Minibinder mutations against a DUF2268 domain-containing protein

The target was a DUF2268 domain-containing protein from Marinovum sp., of which the sequence used may be a single domain.

Target sequence: MHAALEDCVQTCSAKLVLGDLDVVVMAAPKFVIPQLGVNGYAYDAHQILLQLDPDHDSLAQNLEHRVSALLAHELHHCARSLACGGLTGTFGDALVSEGLACCFEEEIVGVTPFYAIECMGTVLRQFAAKAKAHVDVPYSQLPGGWANWMFGSWTGDAAFPYQCGYSTGYGLIRCWLDATRNQASSSAGIDPNVVITAWQPGEIAPFGC

Starting binder, 65 residues: MKRKVFGEDDDDLSKEVIIFILRRLSEEEAIEYLEENYPEVFKDKKLELEIETGPNYTIIDVRIL

The site on the target comprised a strand running from D22 to A27, the preceding loop residues D20 and L21, and a helix face bearing H2, L5, E6 and V9. It extended over Y41, Y43, H46, Q47, L49 and Q51, and to A28 through F31. All structures were modeled, and every statement about binding is a prediction from those models, not a measurement. Mutations were made in the binder, each time on the current lead, which was initially the starting sequence.

1. The design with S14D, E16Y, Y38F and Y57F scored far below the current lead and had no reliable pose. Y38F removed the hydroxyl that had hydrogen-bonded to target D22 and Q47, while S14D put a charge beside target M26. Either could have been costly, but the four mutations were not separable.

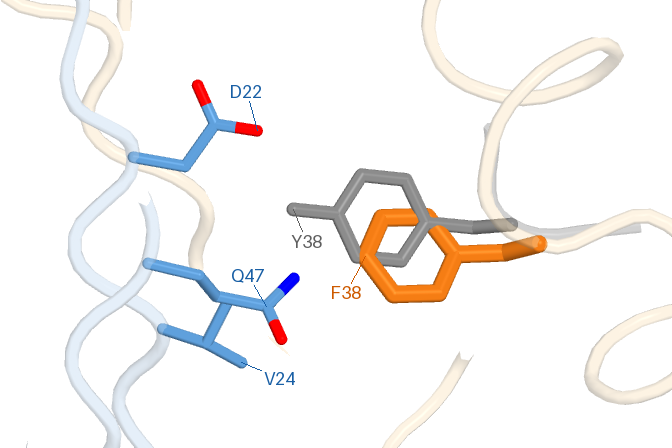
Y38F, overlaid on the earlier pose near target D22, V24 and Q47, with the old side chain gray, the new one orange and target residues blue. Dashes in these pictures mark polar contacts in a single prediction; some don't hold up in repeat predictions, and the text doesn't count them.

2. With M1F, R3Q, R23Q and Y33M, predicted affinity decreased sharply and the binder could not be placed with confidence. Binder R3 had formed a salt bridge with target D22, and binder Y33 a hydrogen bond to it. Glutamine lacks the charge and methionine the hydroxyl, so poorer pairing with this aspartate was a plausible cause.

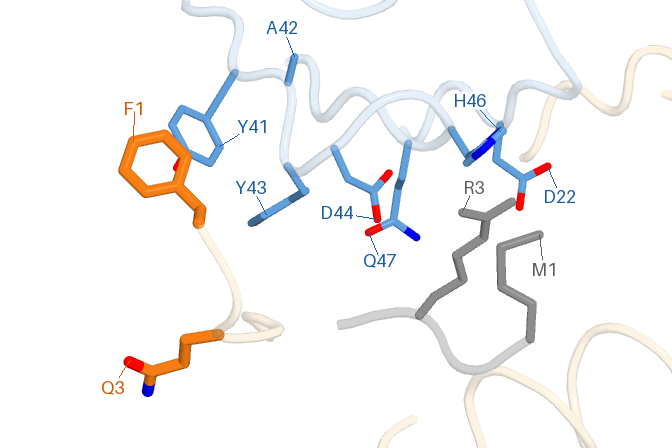
M1F and R3Q, overlaid on the earlier pose near target D22, H46 and Q47.

3. The combination of F6K, R23K, Y38F and Y57F was inferior by the score and bound differently in the model. Binder position 6 left the largely nonpolar patch of target V24, M26, Q47 and L49 for target W154. Binder K23 formed a salt bridge with target D22, whereas binder F38 kept no consistent contact.

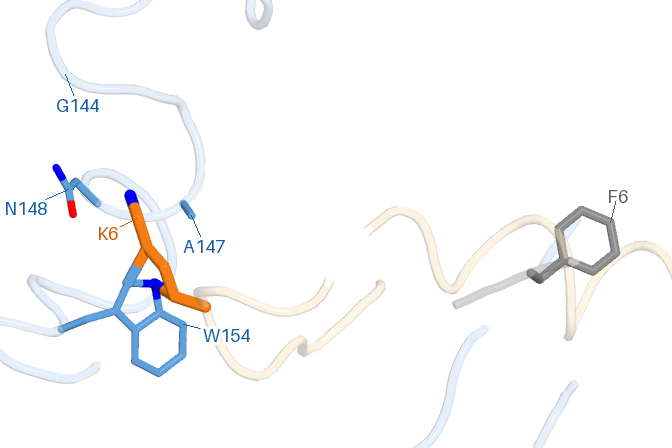
F6K beside target W154, with the old binder overlaid on the new pose.

4. R3M, F6G, I18T and Y38R together were predicted to bind much worse, with no dependable pose. They removed the salt bridge from binder position 3 to target D22 and the aromatic side chains at binder positions 6 and 38, both of which had covered target V24. No single loss could be blamed.

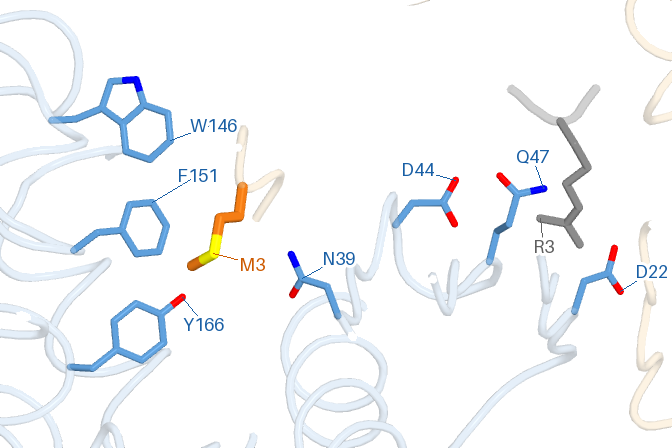
R3M, overlaid on the earlier pose near target D22, D44 and Q47.

5. Y57F alone was computed to be strongly unfavorable and left the pose uncertain. Binder Y57 had rested against target H2 and E6. Its hydroxyl may have suited these polar neighbors, but it made no identified hydrogen bond, so the contacts did not explain so large an effect.

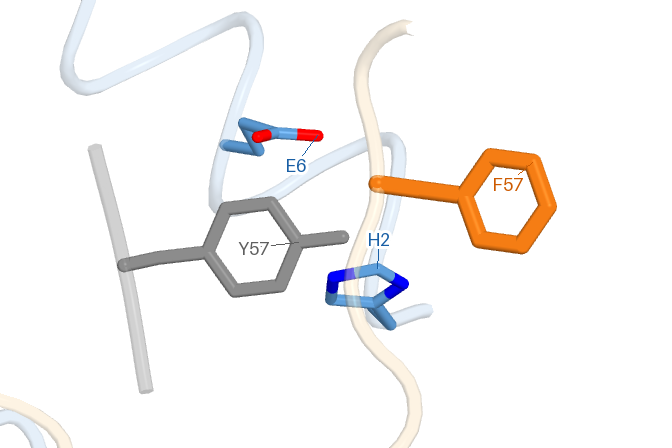
Y57F, overlaid on the earlier pose near target H2 and E6.

6. The design carrying K4I, F6T, F20K and I59L scored far below the current lead and gave no trustworthy pose. Binder F20 had lain against target H2, L5, V23 and V25, a mostly hydrophobic surface ill suited to lysine. Loss of the ring at binder position 6 may have contributed too.

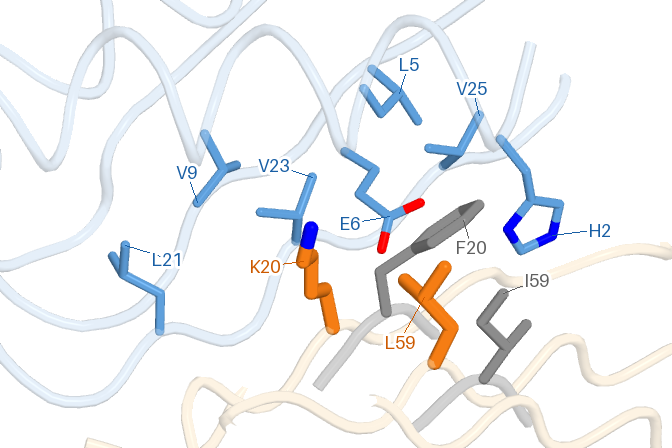
F20K and I59L near target H2, L5, V23 and V25.

7. R3M on its own caused a large decrease in predicted affinity. The arginine had paired with target D22 and hydrogen-bonded to the backbone of target H46; methionine only grazed other target residues, including P34 and F151. The pose shifted, binder Y38 lost its hydrogen bond to target Q47, and binder E52 approached the like-charged target E6. The arginine therefore appeared to anchor the binder.

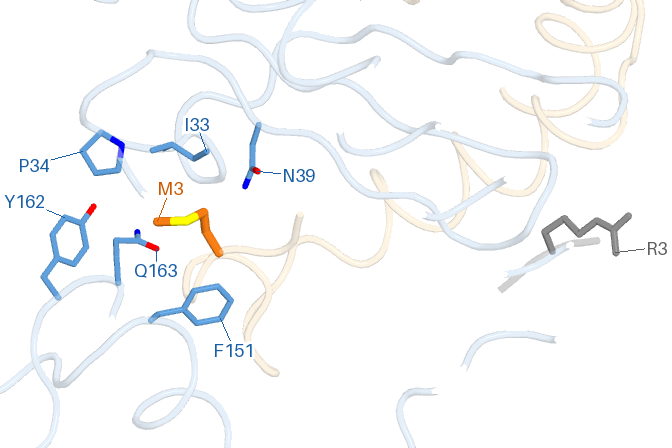
R3M near target P34, N39 and F151, with the old binder overlaid on the new pose.

8. G7L was predicted to bind worse. The glycine had only brushed target M26, whereas the leucine contacted target F31 in a different pose. The binder loop may have needed glycine's flexibility or small size.

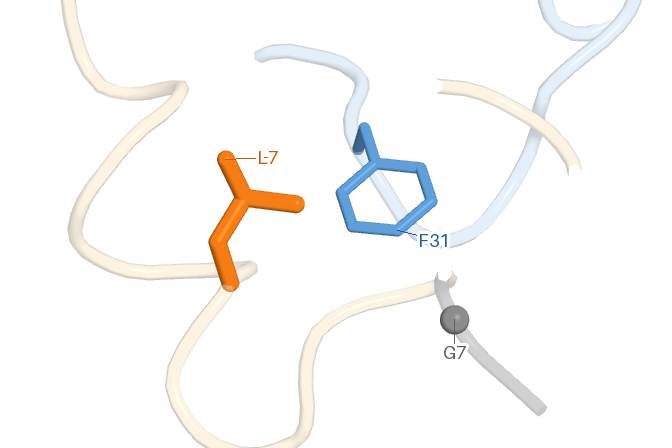
G7L beside target F31, with the old binder overlaid on the new pose.

9. L13Q, S14R, L22I and Y57F together scored about level with the current lead and were not adopted. In a shifted pose, binder positions 13 and 14 lost touch with target M26, but binder I22 kept the leucine's contacts with target V9 and L21. Binder F57 still met target E6, and binder I18 reached target H2. The cost of Y57F thus seemed to depend on context.

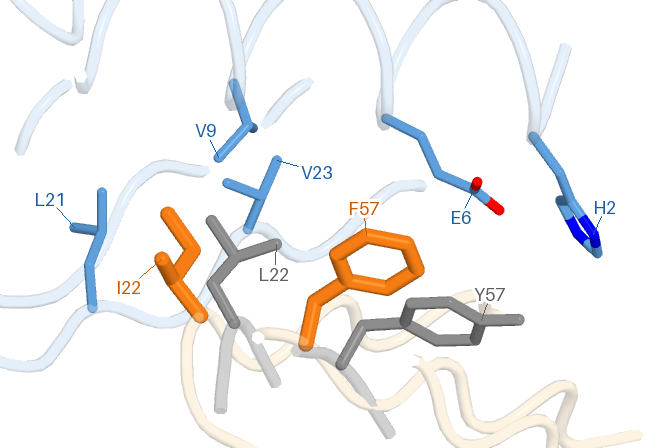
L22I and Y57F near target H2, E6, V9 and L21.

10. Y57Q was inferior by the score. The glutamine hydrogen-bonded to target E6 and touched target V9, but no longer met target H2, and the pose changed. A new hydrogen bond apparently did not make up for losing the tyrosine.

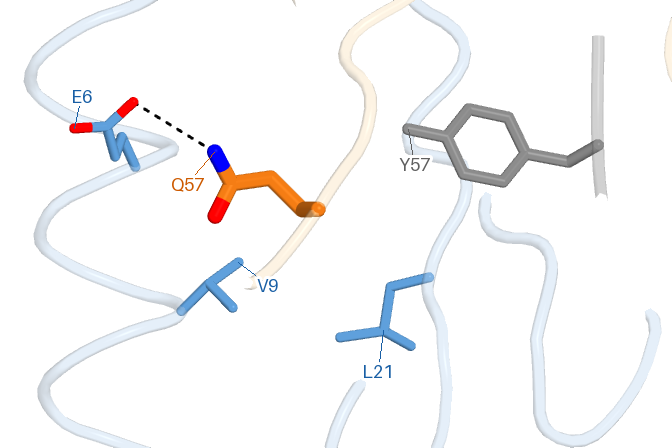
Y57Q near target E6, V9 and L21, with the old binder overlaid on the new pose.

11. For Y38W, predicted affinity decreased greatly, and no reliable pose emerged. The tyrosine had combined packing on target V24 with hydrogen bonds to target D22 and Q47. Tryptophan is bulkier and holds its donor elsewhere, which probably spoiled that fit.

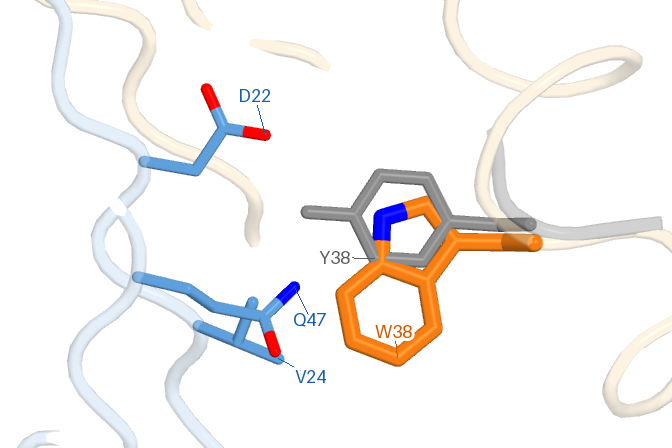
Y38W, overlaid on the earlier pose near target D22, V24 and Q47.

12. I18P was computed to be highly unfavorable, with the binder's placement unresolved. Binder I18 had paired with target V25 through a backbone hydrogen bond. Proline has no amide hydrogen and distorts strands, so it probably disrupted this pairing.

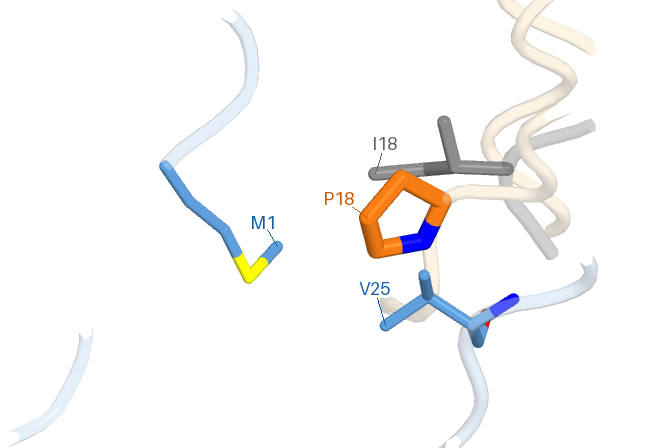
I18P near target M1 and V25.

13. The set E16Y, F20N, L22I and E52P scored far below the current lead and lacked a credible pose. F20N put a small polar group where the ring had met target L5, V23 and V25, and E52P placed proline in the binder's second strand. Both were likelier causes than L22I, which had preserved its contacts in design 9.

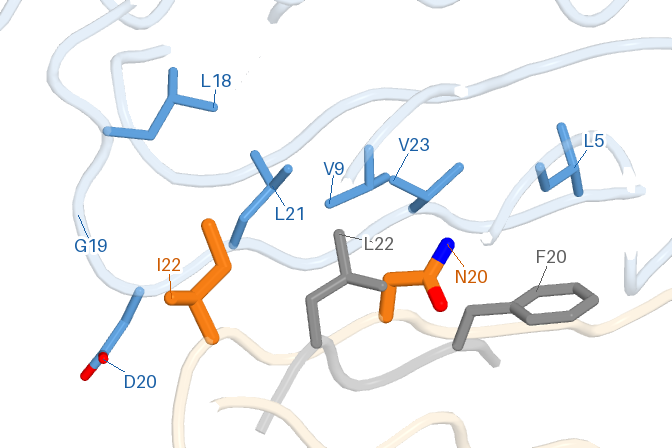
F20N and L22I near target L5, V9, L21 and V23.

14. With I21P, predicted affinity decreased. The proline sat closer against target D22 than the isoleucine had, but binder R23 lost target D20 and binder E52 moved near target E6, also acidic. Proline may have strained the binder strand between F20 and L22, which both bonded to the target backbone.

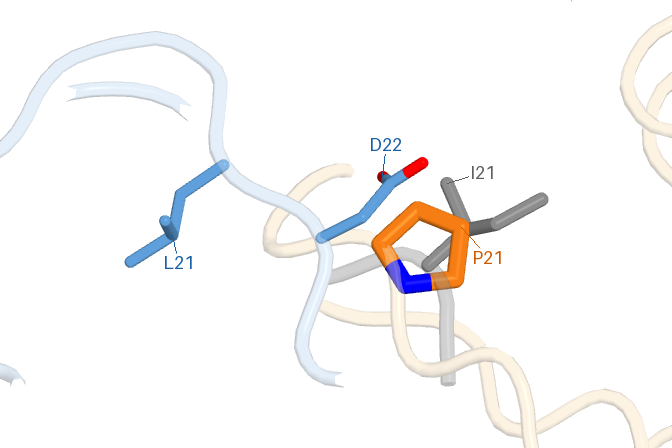
I21P near target L21 and D22.

15. The design combining R3M, F20L, E52L and Y57N was far inferior by the score, and its pose was indeterminate. It gave up the salt bridge to target D22 and both rings facing the target helix at H2. Because R3M had been very costly alone, this design did not establish whether leucine could replace binder F20.

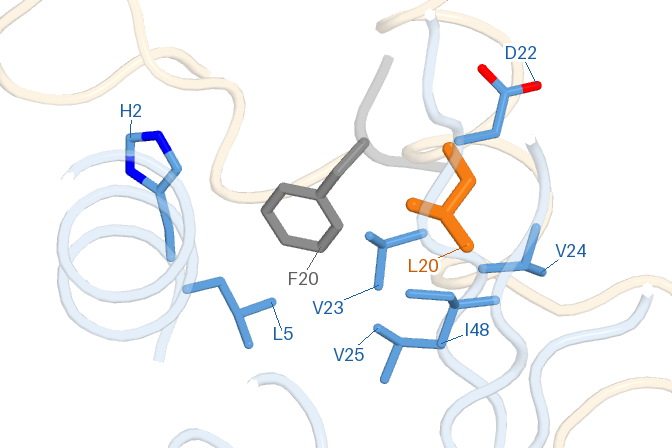
F20L, overlaid on the earlier pose near target H2, L5, V23 and V25.

16. Y38N was predicted to bind much worse and yielded no secure pose. Asparagine can form hydrogen bonds, but was probably too short to reach target D22 and Q47 while covering target V24. Together with Y38W, this suggested a need for tyrosine's particular geometry.

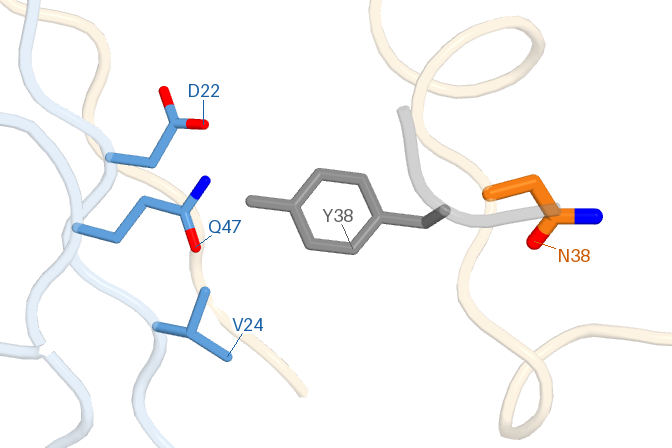
Y38N near target D22, V24 and Q47.

17. The design with V5I, L13I, S26T and Y33H scored above the current lead and replaced it. Binder I5 packed against target V24 and M26, where valine had made no lasting contact, and binder H33 kept the hydrogen bond to target D22. Binder I13 and T26 had no stable target contacts. Elsewhere, binder I19 gained target D22 and binder K4 lost target Y43. The added hydrophobic packing was a plausible source of the gain, although no mutation was isolated.

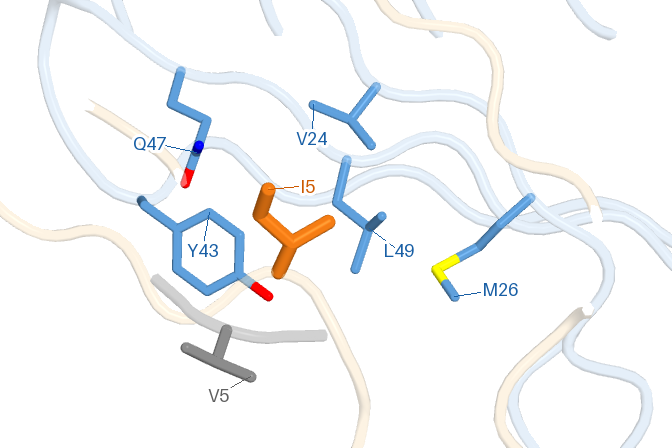
V5I near target V24, M26 and L49.

18. Adding E8F increased predicted affinity, and this design became the current lead. The glutamate had made no persistent contact, and the phenylalanine only skimmed target M26, so the benefit was probably indirect. Binder K4 gained a hydrogen bond with target Q47, and binder F6 gained one with target Y43, both involving backbone atoms. Binder F6 also packed against target Y41. In exchange, binder F6 and S14 left target M26, and binder Y38 lost its hydrogen bond to target Q47.

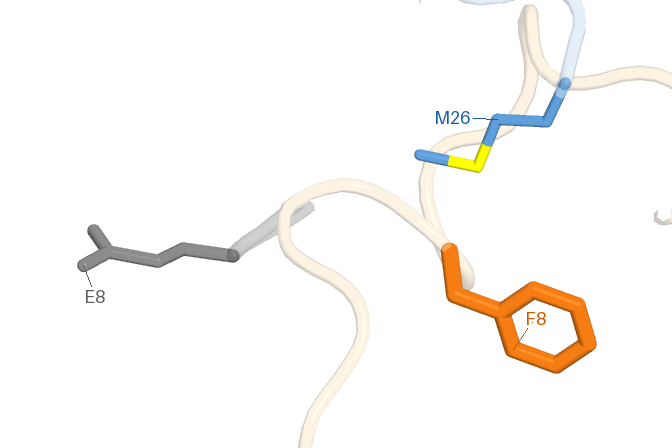
E8F near target M26, with the old binder overlaid on the new pose.

Design 18 was the best overall and carried V5I, E8F, L13I, S26T and Y33H. It was predicted to bind far better than the starting binder, with a confidently modeled interface.

Final binder: MKRKIFGFDDDDISKEVIIFILRRLTEEEAIEHLEENYPEVFKDKKLELEIETGPNYTIIDVRIL

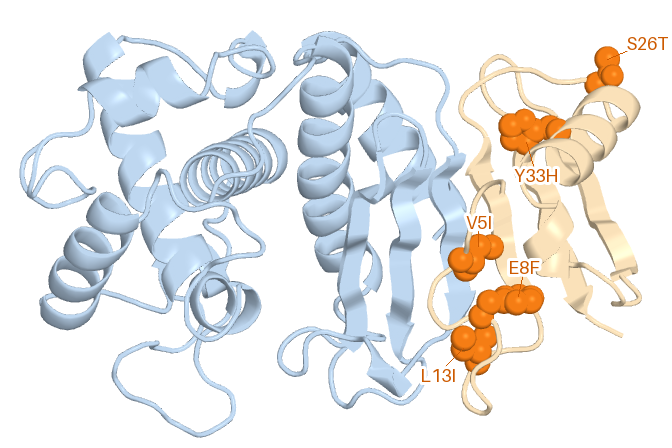
The final complex, with the target pale blue, the binder pale orange and side chains that differ from the start as orange spheres.

The predictions favored a binder that paired its backbone at positions 18, 20 and 22 with target V25, V23 and L21. Hydrophobic side chains flanked this pairing: binder F20 against target L5 and V23, leucine or isoleucine at binder position 22 against target V9, and binder I5 over target V24 and M26. The final model also placed binder F6 against target Y41 and Y43, and binder Y57 and I59 against target E6 and H2, respectively.

Target D22 was the polar center, best served by arginine at binder position 3, tyrosine at 38 and a hydrogen-bonding residue such as histidine at 33. Salt bridges from binder R23 to target D20 and from binder D10 to target K30 completed the final interface. The predictions argued against proline in the binder's pairing strand, leucine at its position 7 and replacement of its R3 or Y38, while tyrosine remained the safest choice at 57. Polar residues at binder positions 6 and 20 also looked unfavorable, although they were tested only alongside other mutations.